Scientist: The target is a DUF2947 domain-containing protein: MNYITLDDYKKAWVFRHKDMPVSADDAANIKPMSLERAAVLWTTMVSREFDHPDFFDKTDWCGQDESYSQEVNWESAWENGDEQLPEAILAHLDWQANTTVYFCMGRDNIIETTFDVFKRNWQNFMFLADGSLLIGKKRNTVVQFLESGMAKLGEKPSA

The starting minibinder is: RREIREGFARMARQLRGVTEEDREMMRNFFRELLDSGLSKAQTERELRSFGRSMKRIIRMRAR

Backbone model:
Amino acid sequence: MNYITLDDYKKAWVFRHKDMPVSADDAANIKPMSLERAAVLWTTMVSREFDHPDFFDKTDWCGQDESYSQEVNWESAWENGDEQLPEAILAHLDWQANTTVYFCMGRDNIIETTFDVFKRNWQNFMFLADGSLLIGKKRNTVVQFLESGMAKLGEKPSA
Amino acid sequence: RREIREGFARMARQLRGVTEEDREMMRNFFRELLDSGLSKAQTERELRSFGRSMKRIIRMRAR
């Protein structure tokens, strides 16, 4: 079992907020992972040692300064109610609309969607968690959002 | 548990322009936080993050 329904997701109420409405079509593509699937993806692609992005250190690639090349502010755009992610983030990711993305809030808490659905609903996702790692399936670029209001723009290490 | 309630109350007092829907959302958040088993540090972080998100919704609504 790889996914739970959005209705069964513990914080599904975030995606039903009237000030940040999510279309029925978009909601159908927001897929929280089962605990088992999330843990496998997290330990494989994110961190073997830490369960939450707040605890990354230099033993994981996510905590290494070398993984990131730029830092930009996400919070100002979010607080202004901007419909789009900051342009610097979009340009860095350089992903197609149908790219599968993983919004990684922690070892047990990953939501899979497509990049277009994430972009249209980024305010809901950032309301849900403001310190998450966004990664793309078969993509090298990543963004780590930080509670400070900054986002680190980076890349996964080469195999 | 008492510390979570006190932190939530402090966060809530900083909010202006809270609607009834906002209060329902705050109650849901509080209940989930109590049931979460998070550490003290994680709890404080969750309260900070939620408080910022609530202020943002209120600001956006006022535009």

All structures and binding effects discussed here are inferred by computation, not measured.

The first step makes the binder replacements F30->L and E32->F in helix 2. F30 has no steady target contact, while E32 lies against target K10 and K11. What happens?

Colleague: The modelled interface improves greatly, and this design becomes the incumbent. F32 touches the same lysines, perhaps covering their hydrocarbon stems better. L30 makes no lasting contact, but either replacement could contribute.

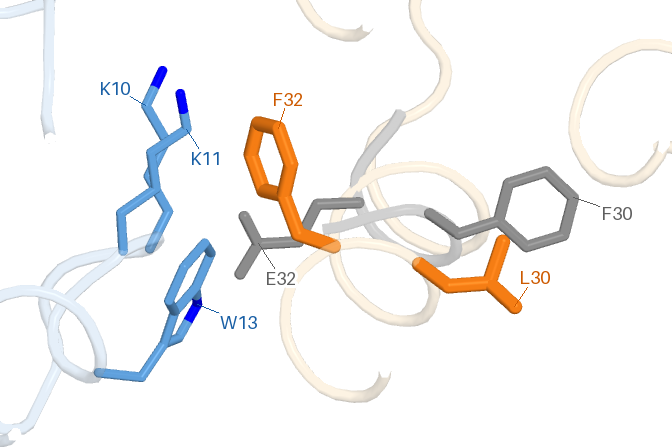
Binder E32->F and F30->L, with old side chains gray, new ones orange, and target K10, K11 and W13 blue. These views use one predicted model apiece and draw its polar contacts as dashes; the text counts only contacts that most of the models share.

Scientist: What about M25->A with F29->Y in helix 2? Both old residues touch target W13, and M25 also reaches target H17 and F127.

Colleague: Computed binding goes down sharply, so the incumbent stays. No reliable bound arrangement emerges. Alanine probably removes useful nonpolar surface, though tyrosine's hydroxyl may also interfere.

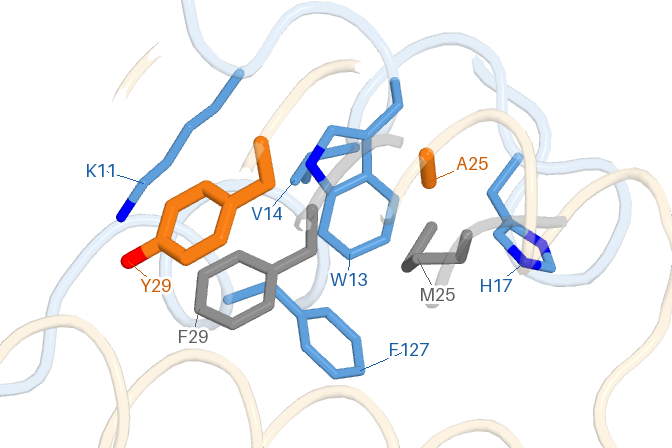
Binder M25->A and F29->Y with target K11, W13, V14, H17 and F127.

Scientist: Next come F32->H, beside the target lysines, and R56->I in helix 3. R56 lies along target W74, E75, W78 and E79, forming salt bridges with E75 and D130.

Colleague: That pair comes out far behind in the prediction. H32 still meets both lysines, but I56 retains only target W78 and E79. Losing a positive charge amid acidic residues is a plausible cost, as is the more polar ring at 32.

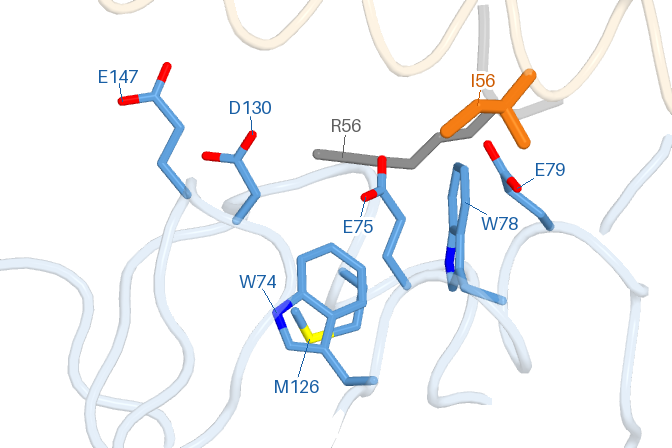
Binder R56->I with target W74, E75, W78, E79 and D130.

Scientist: And F32->Q with M60->Y? F32 covers the lysines, and M60, in helix 3, touches target E79 and G81.

Colleague: The modelled interface deteriorates severely, and the binder cannot be placed with confidence. Glutamine gives up the ring and tyrosine may be too bulky, but their effects cannot be separated.

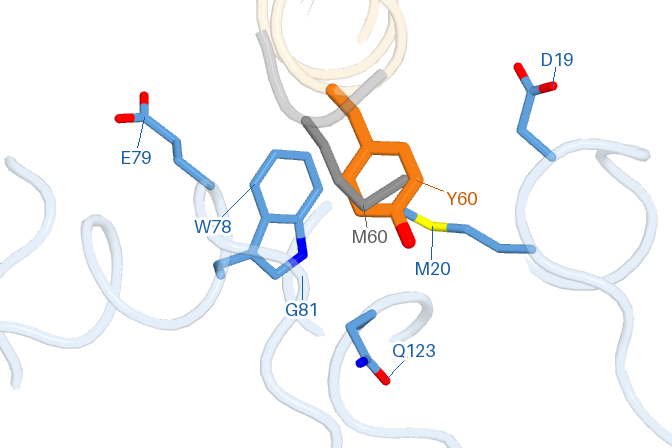
Binder M60->Y with target W78, E79 and G81.

Scientist: R61 in helix 3 forms a salt bridge with target D19. How does R61->K fare?

Colleague: Computed binding goes up substantially, and K61 joins the incumbent. It keeps the bridge and also rests against D19, although binder M25 loses target F127 and binder R63 loses a hydrogen bond to target N80. Lysine's smaller charged group may fit this spot better.

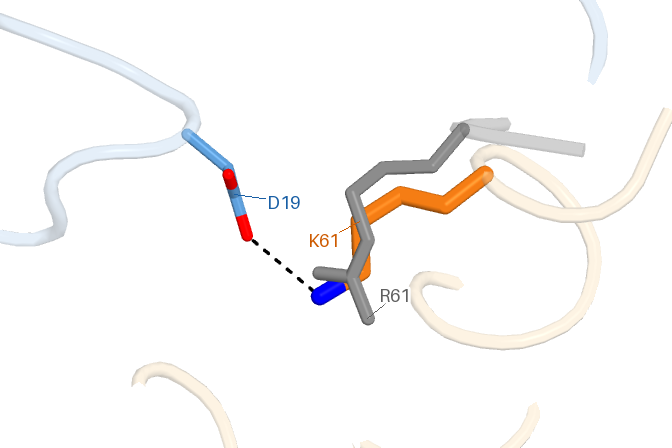
Binder R61->K with target D19.

Scientist: Now take M25->N with M60->Y. M25 currently touches target W13 and H17, and M60 touches target W78, E79 and G81.

Colleague: Together they are predicted to be very harmful, leaving no trustworthy pose. Short, polar asparagine probably suits the aromatic patch poorly. Tyrosine again arrives with another replacement, so its share is unknown.

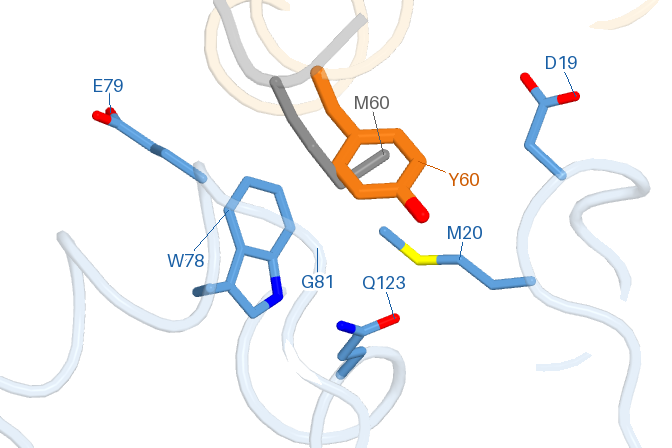
Binder M60->Y with target M20, W78, E79 and G81.

Scientist: What of R52->P and R56->L in helix 3? R52 pairs with target D130 and E147, and R56 with target E75 and D130.

Colleague: Computed binding drops steeply, and the binder's position becomes uncertain. Both charges facing the acidic patch disappear, and proline, which lacks a backbone hydrogen-bond donor, may distort the helix.

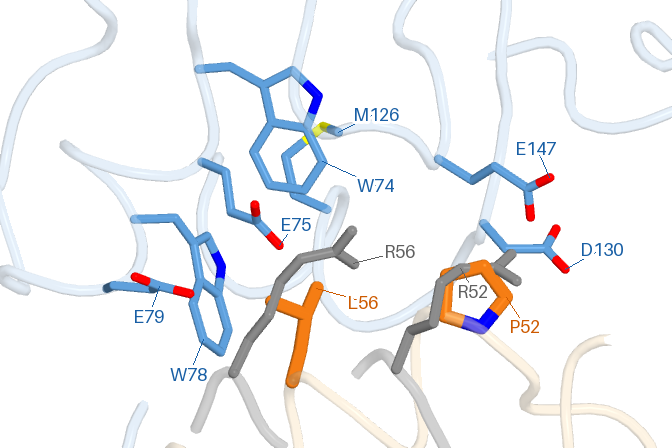
Binder R52->P and R56->L with target E75, W78, D130 and E147.

Scientist: Back in helix 2, consider M25->Q with N28->L. Both old residues lean on target W13, with M25 also meeting target H17.

Colleague: This variant falls far behind in the prediction, with no dependable contacts to examine. Glutamine has roughly methionine's length, so polarity may be the problem, though leucine could share responsibility.

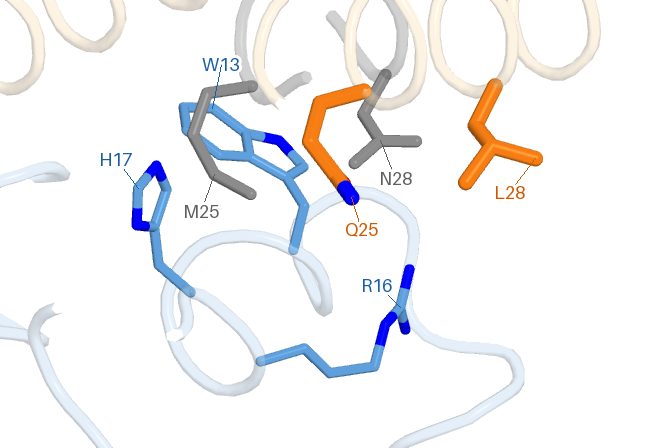
Binder M25->Q and N28->L with target W13, R16 and H17.

Scientist: How about R10->A with N28->E? R10, in helix 1, has no persistent target partner, and N28 touches target W13.

Colleague: The pair is predicted to be harmless but brings no gain, so neither is kept. A10 stays out of the interface and E28 still meets W13, suggesting that this contact does not require asparagine.

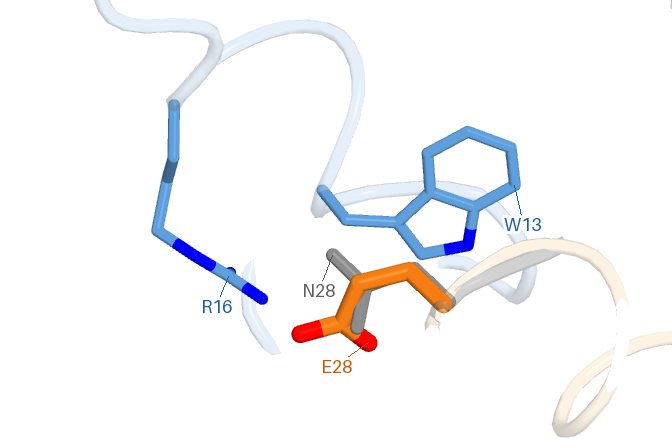
Binder N28->E with target W13 and R16.

Scientist: F29 in helix 2 also rests on target W13. What does F29->L do alone?

Colleague: The modelled interface deteriorates markedly. L29 still touches W13, while binder R45 shifts from target F55 to salt bridges with target D54 and E147. A flat ring probably complements tryptophan better than a branched chain does, even though both are hydrophobic.

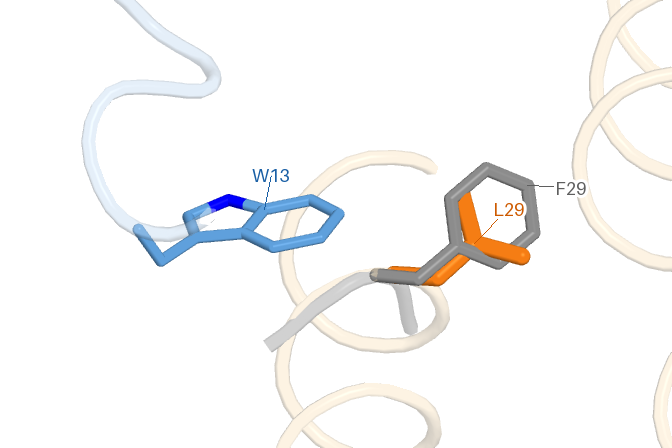
Binder F29->L with target W13.

Scientist: This step combines R45->K and E46->H in helix 3. R45 lies against target H52 and F55, and E46 forms a salt bridge with target K11.

Colleague: Computed binding goes down a long way, and no convincing complex forms in the model. Mostly neutral histidine would give up the bridge, and lysine lacks arginine's flat end for stacking on rings. Either could matter.

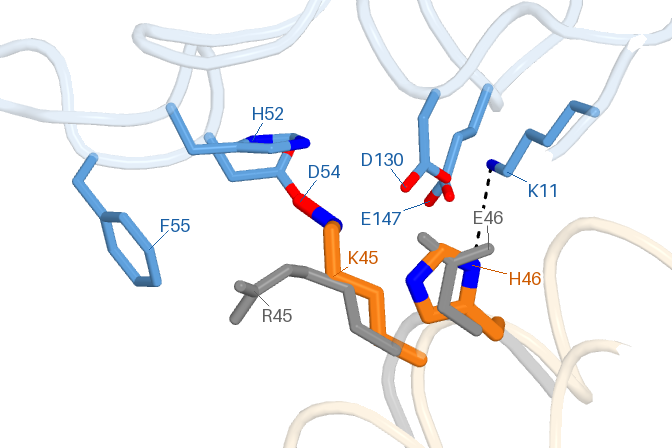
Binder R45->K and E46->H with target K11, H52 and F55.

Scientist: S53 in helix 3 touches target F127 and hydrogen-bonds to its backbone. What follows from S53->M?

Colleague: It is predicted to be strongly harmful. M53 reaches target W78, M126 and F127, but the hydrogen bond goes, as does binder R52's bridge to target D130. The larger side chain may disturb the polar pairings around it.

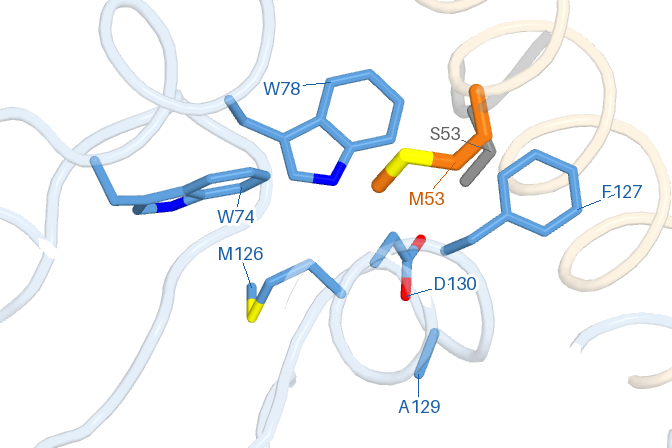
Binder S53->M with target W78, M126, F127 and D130.

Scientist: And F32->L with R63->K? F32 covers target K10 and K11, while R63, at the binder's tail, hydrogen-bonds to the backbone of target E79 and N80.

Colleague: That comes out behind in the prediction. L32 retains only K11, and K63 touches E79 and bonds to N80 without the former backbone bonds. Reduced contact at either site could explain it.

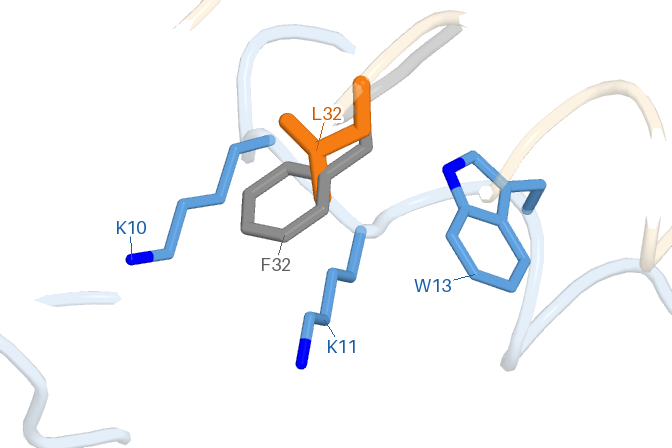
Binder F32->L with target K10, K11 and W13.

Scientist: Next are R1->N and I57->L. The terminal R1 has no steady target contact, while I57 in helix 3 sits among target H17, M20, W78 and F127.

Colleague: The modelled interface improves, and both enter the incumbent. L57 keeps those neighbours and N1 gains none. Binder D22 adds a hydrogen bond to target H17, and binder M25 regains target F127. Leucine's shape may seat the helices better, though its effect is not isolated.

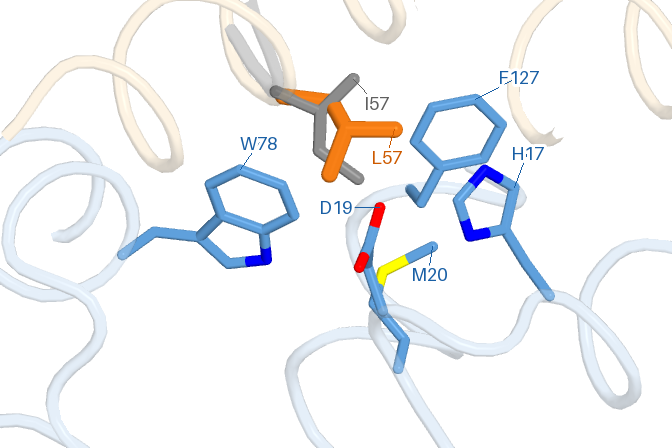
Binder I57->L with target H17, M20, W78 and F127.

Scientist: What about N28->V with F29->D, where both old helix 2 residues contact target W13?

Colleague: Computed binding falls heavily. V28 loses steady contact, while D29 touches W13 and hydrogen-bonds to it. That bond probably cannot make up for the ring, consistent with the leucine result, although valine may add to the loss.

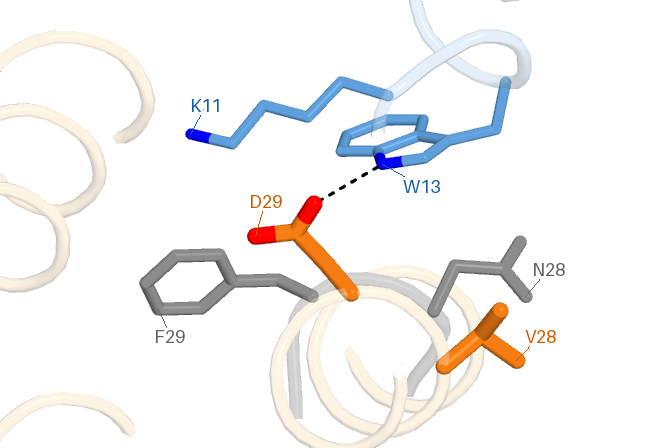
Binder N28->V and F29->D with target K11 and W13.

Scientist: R59 in helix 3 lies against target E79 and forms a salt bridge with it. How does R59->I compare?

Colleague: It comes out about level in the prediction, and the incumbent keeps arginine. I59 still touches E79 without the bridge, so this charge pair seems dispensable.

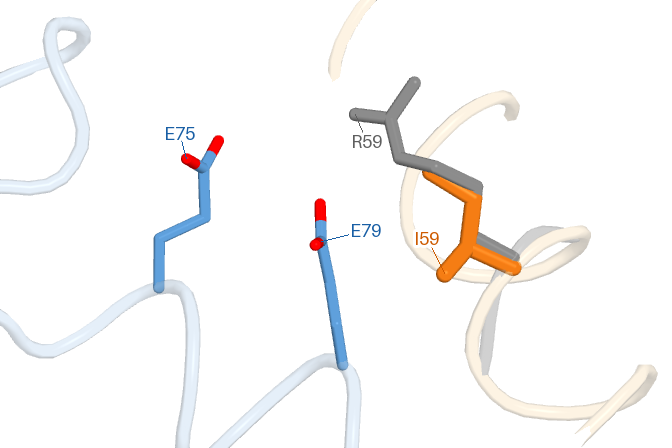
Binder R59->I with target E75 and E79.

Scientist: Consider E46->W with R63->M. E46 pairs with target K11, and the tail's R63 hydrogen-bonds to target N80.

Colleague: The modelled interface deteriorates greatly. W46 contacts target K11 and L128, and M63 rests on N80, but both polar links vanish. Binder R52 and R56 also lose their bridges to target D130. The added packing apparently fails to compensate.

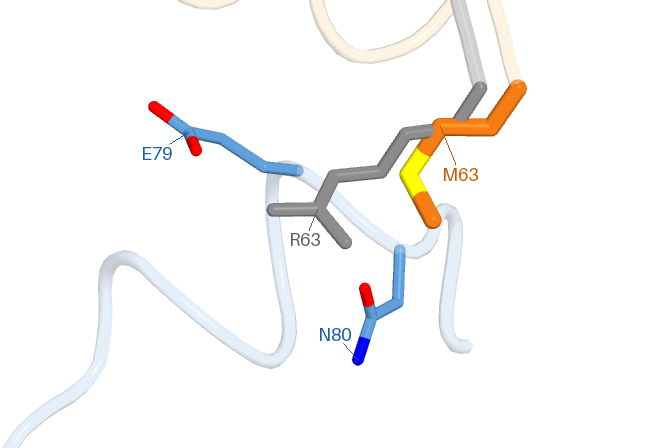
Binder R63->M with target E79 and N80.

Scientist: E21 in helix 2 touches target H17 and K18, bonding to the latter's backbone. What does the charge reversal E21->K do?

Colleague: Computed binding is essentially unchanged, so E21 stays. K21 touches K18 and forms a salt bridge with target D19, possibly trading one polar link for another of similar worth.

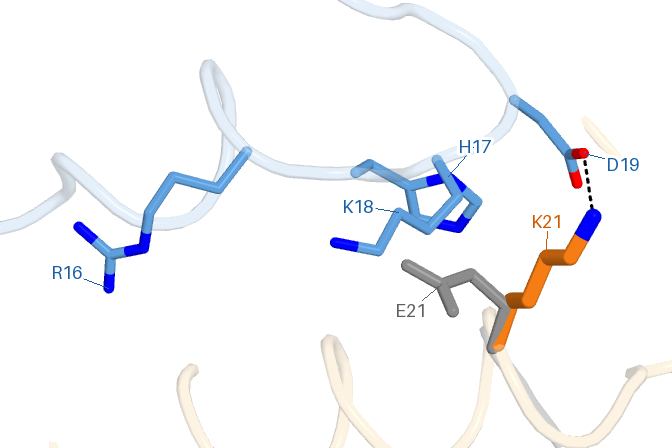
Binder E21->K with target H17, K18 and D19.

Scientist: F50 in helix 3 sits against target W13 and F127. What happens with F50->A?

Colleague: It is predicted to be harmful and is not kept. A50 has no steady target contact, presumably because a methyl group cannot reach either ring.

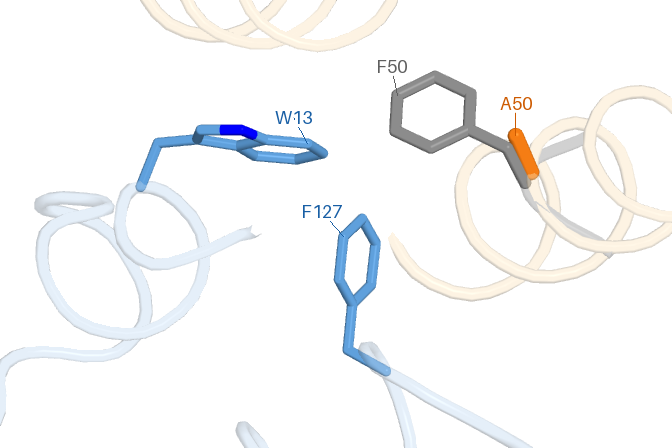
Binder F50->A with target W13 and F127.

Scientist: Which design is best overall?

Colleague: The incumbent carrying R1->N, F30->L, E32->F, I57->L and R61->K, which comes out far ahead of the start in the prediction: NREIREGFARMARQLRGVTEEDREMMRNFLRFLLDSGLSKAQTERELRSFGRSMKRLIRMKAR

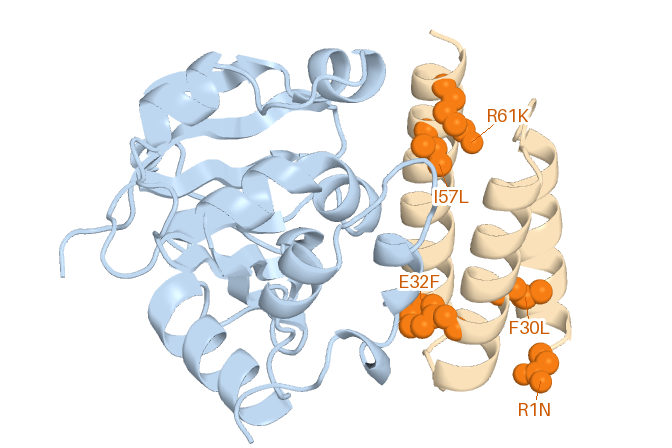
The final complex, with the target pale blue, the binder pale orange and side chains that differ from the start as orange spheres.

Scientist: So what does this target want from a binder?

Colleague: The predictions favor a hydrophobic centre over target W13 and F127. Single replacements support phenylalanine at binder positions 29 and 50. Paired ones suggest methionine at 25, leucine at 57, and phenylalanine at 32 against target K10 and K11.

Around that centre, they favor a small hydrogen-bonding serine at 53 and lysine at 61 facing target D19. With less certainty, they support arginines at 52 and 56 toward target E75, D130 and E147, and glutamate at 46 toward target K11. Binder positions 21, 28 and 59 each tolerate some change.

They argue against removing the central rings, making position 25 short or polar, crowding position 53, or exchanging the charges at 46, 52 and 56 for uncharged side chains.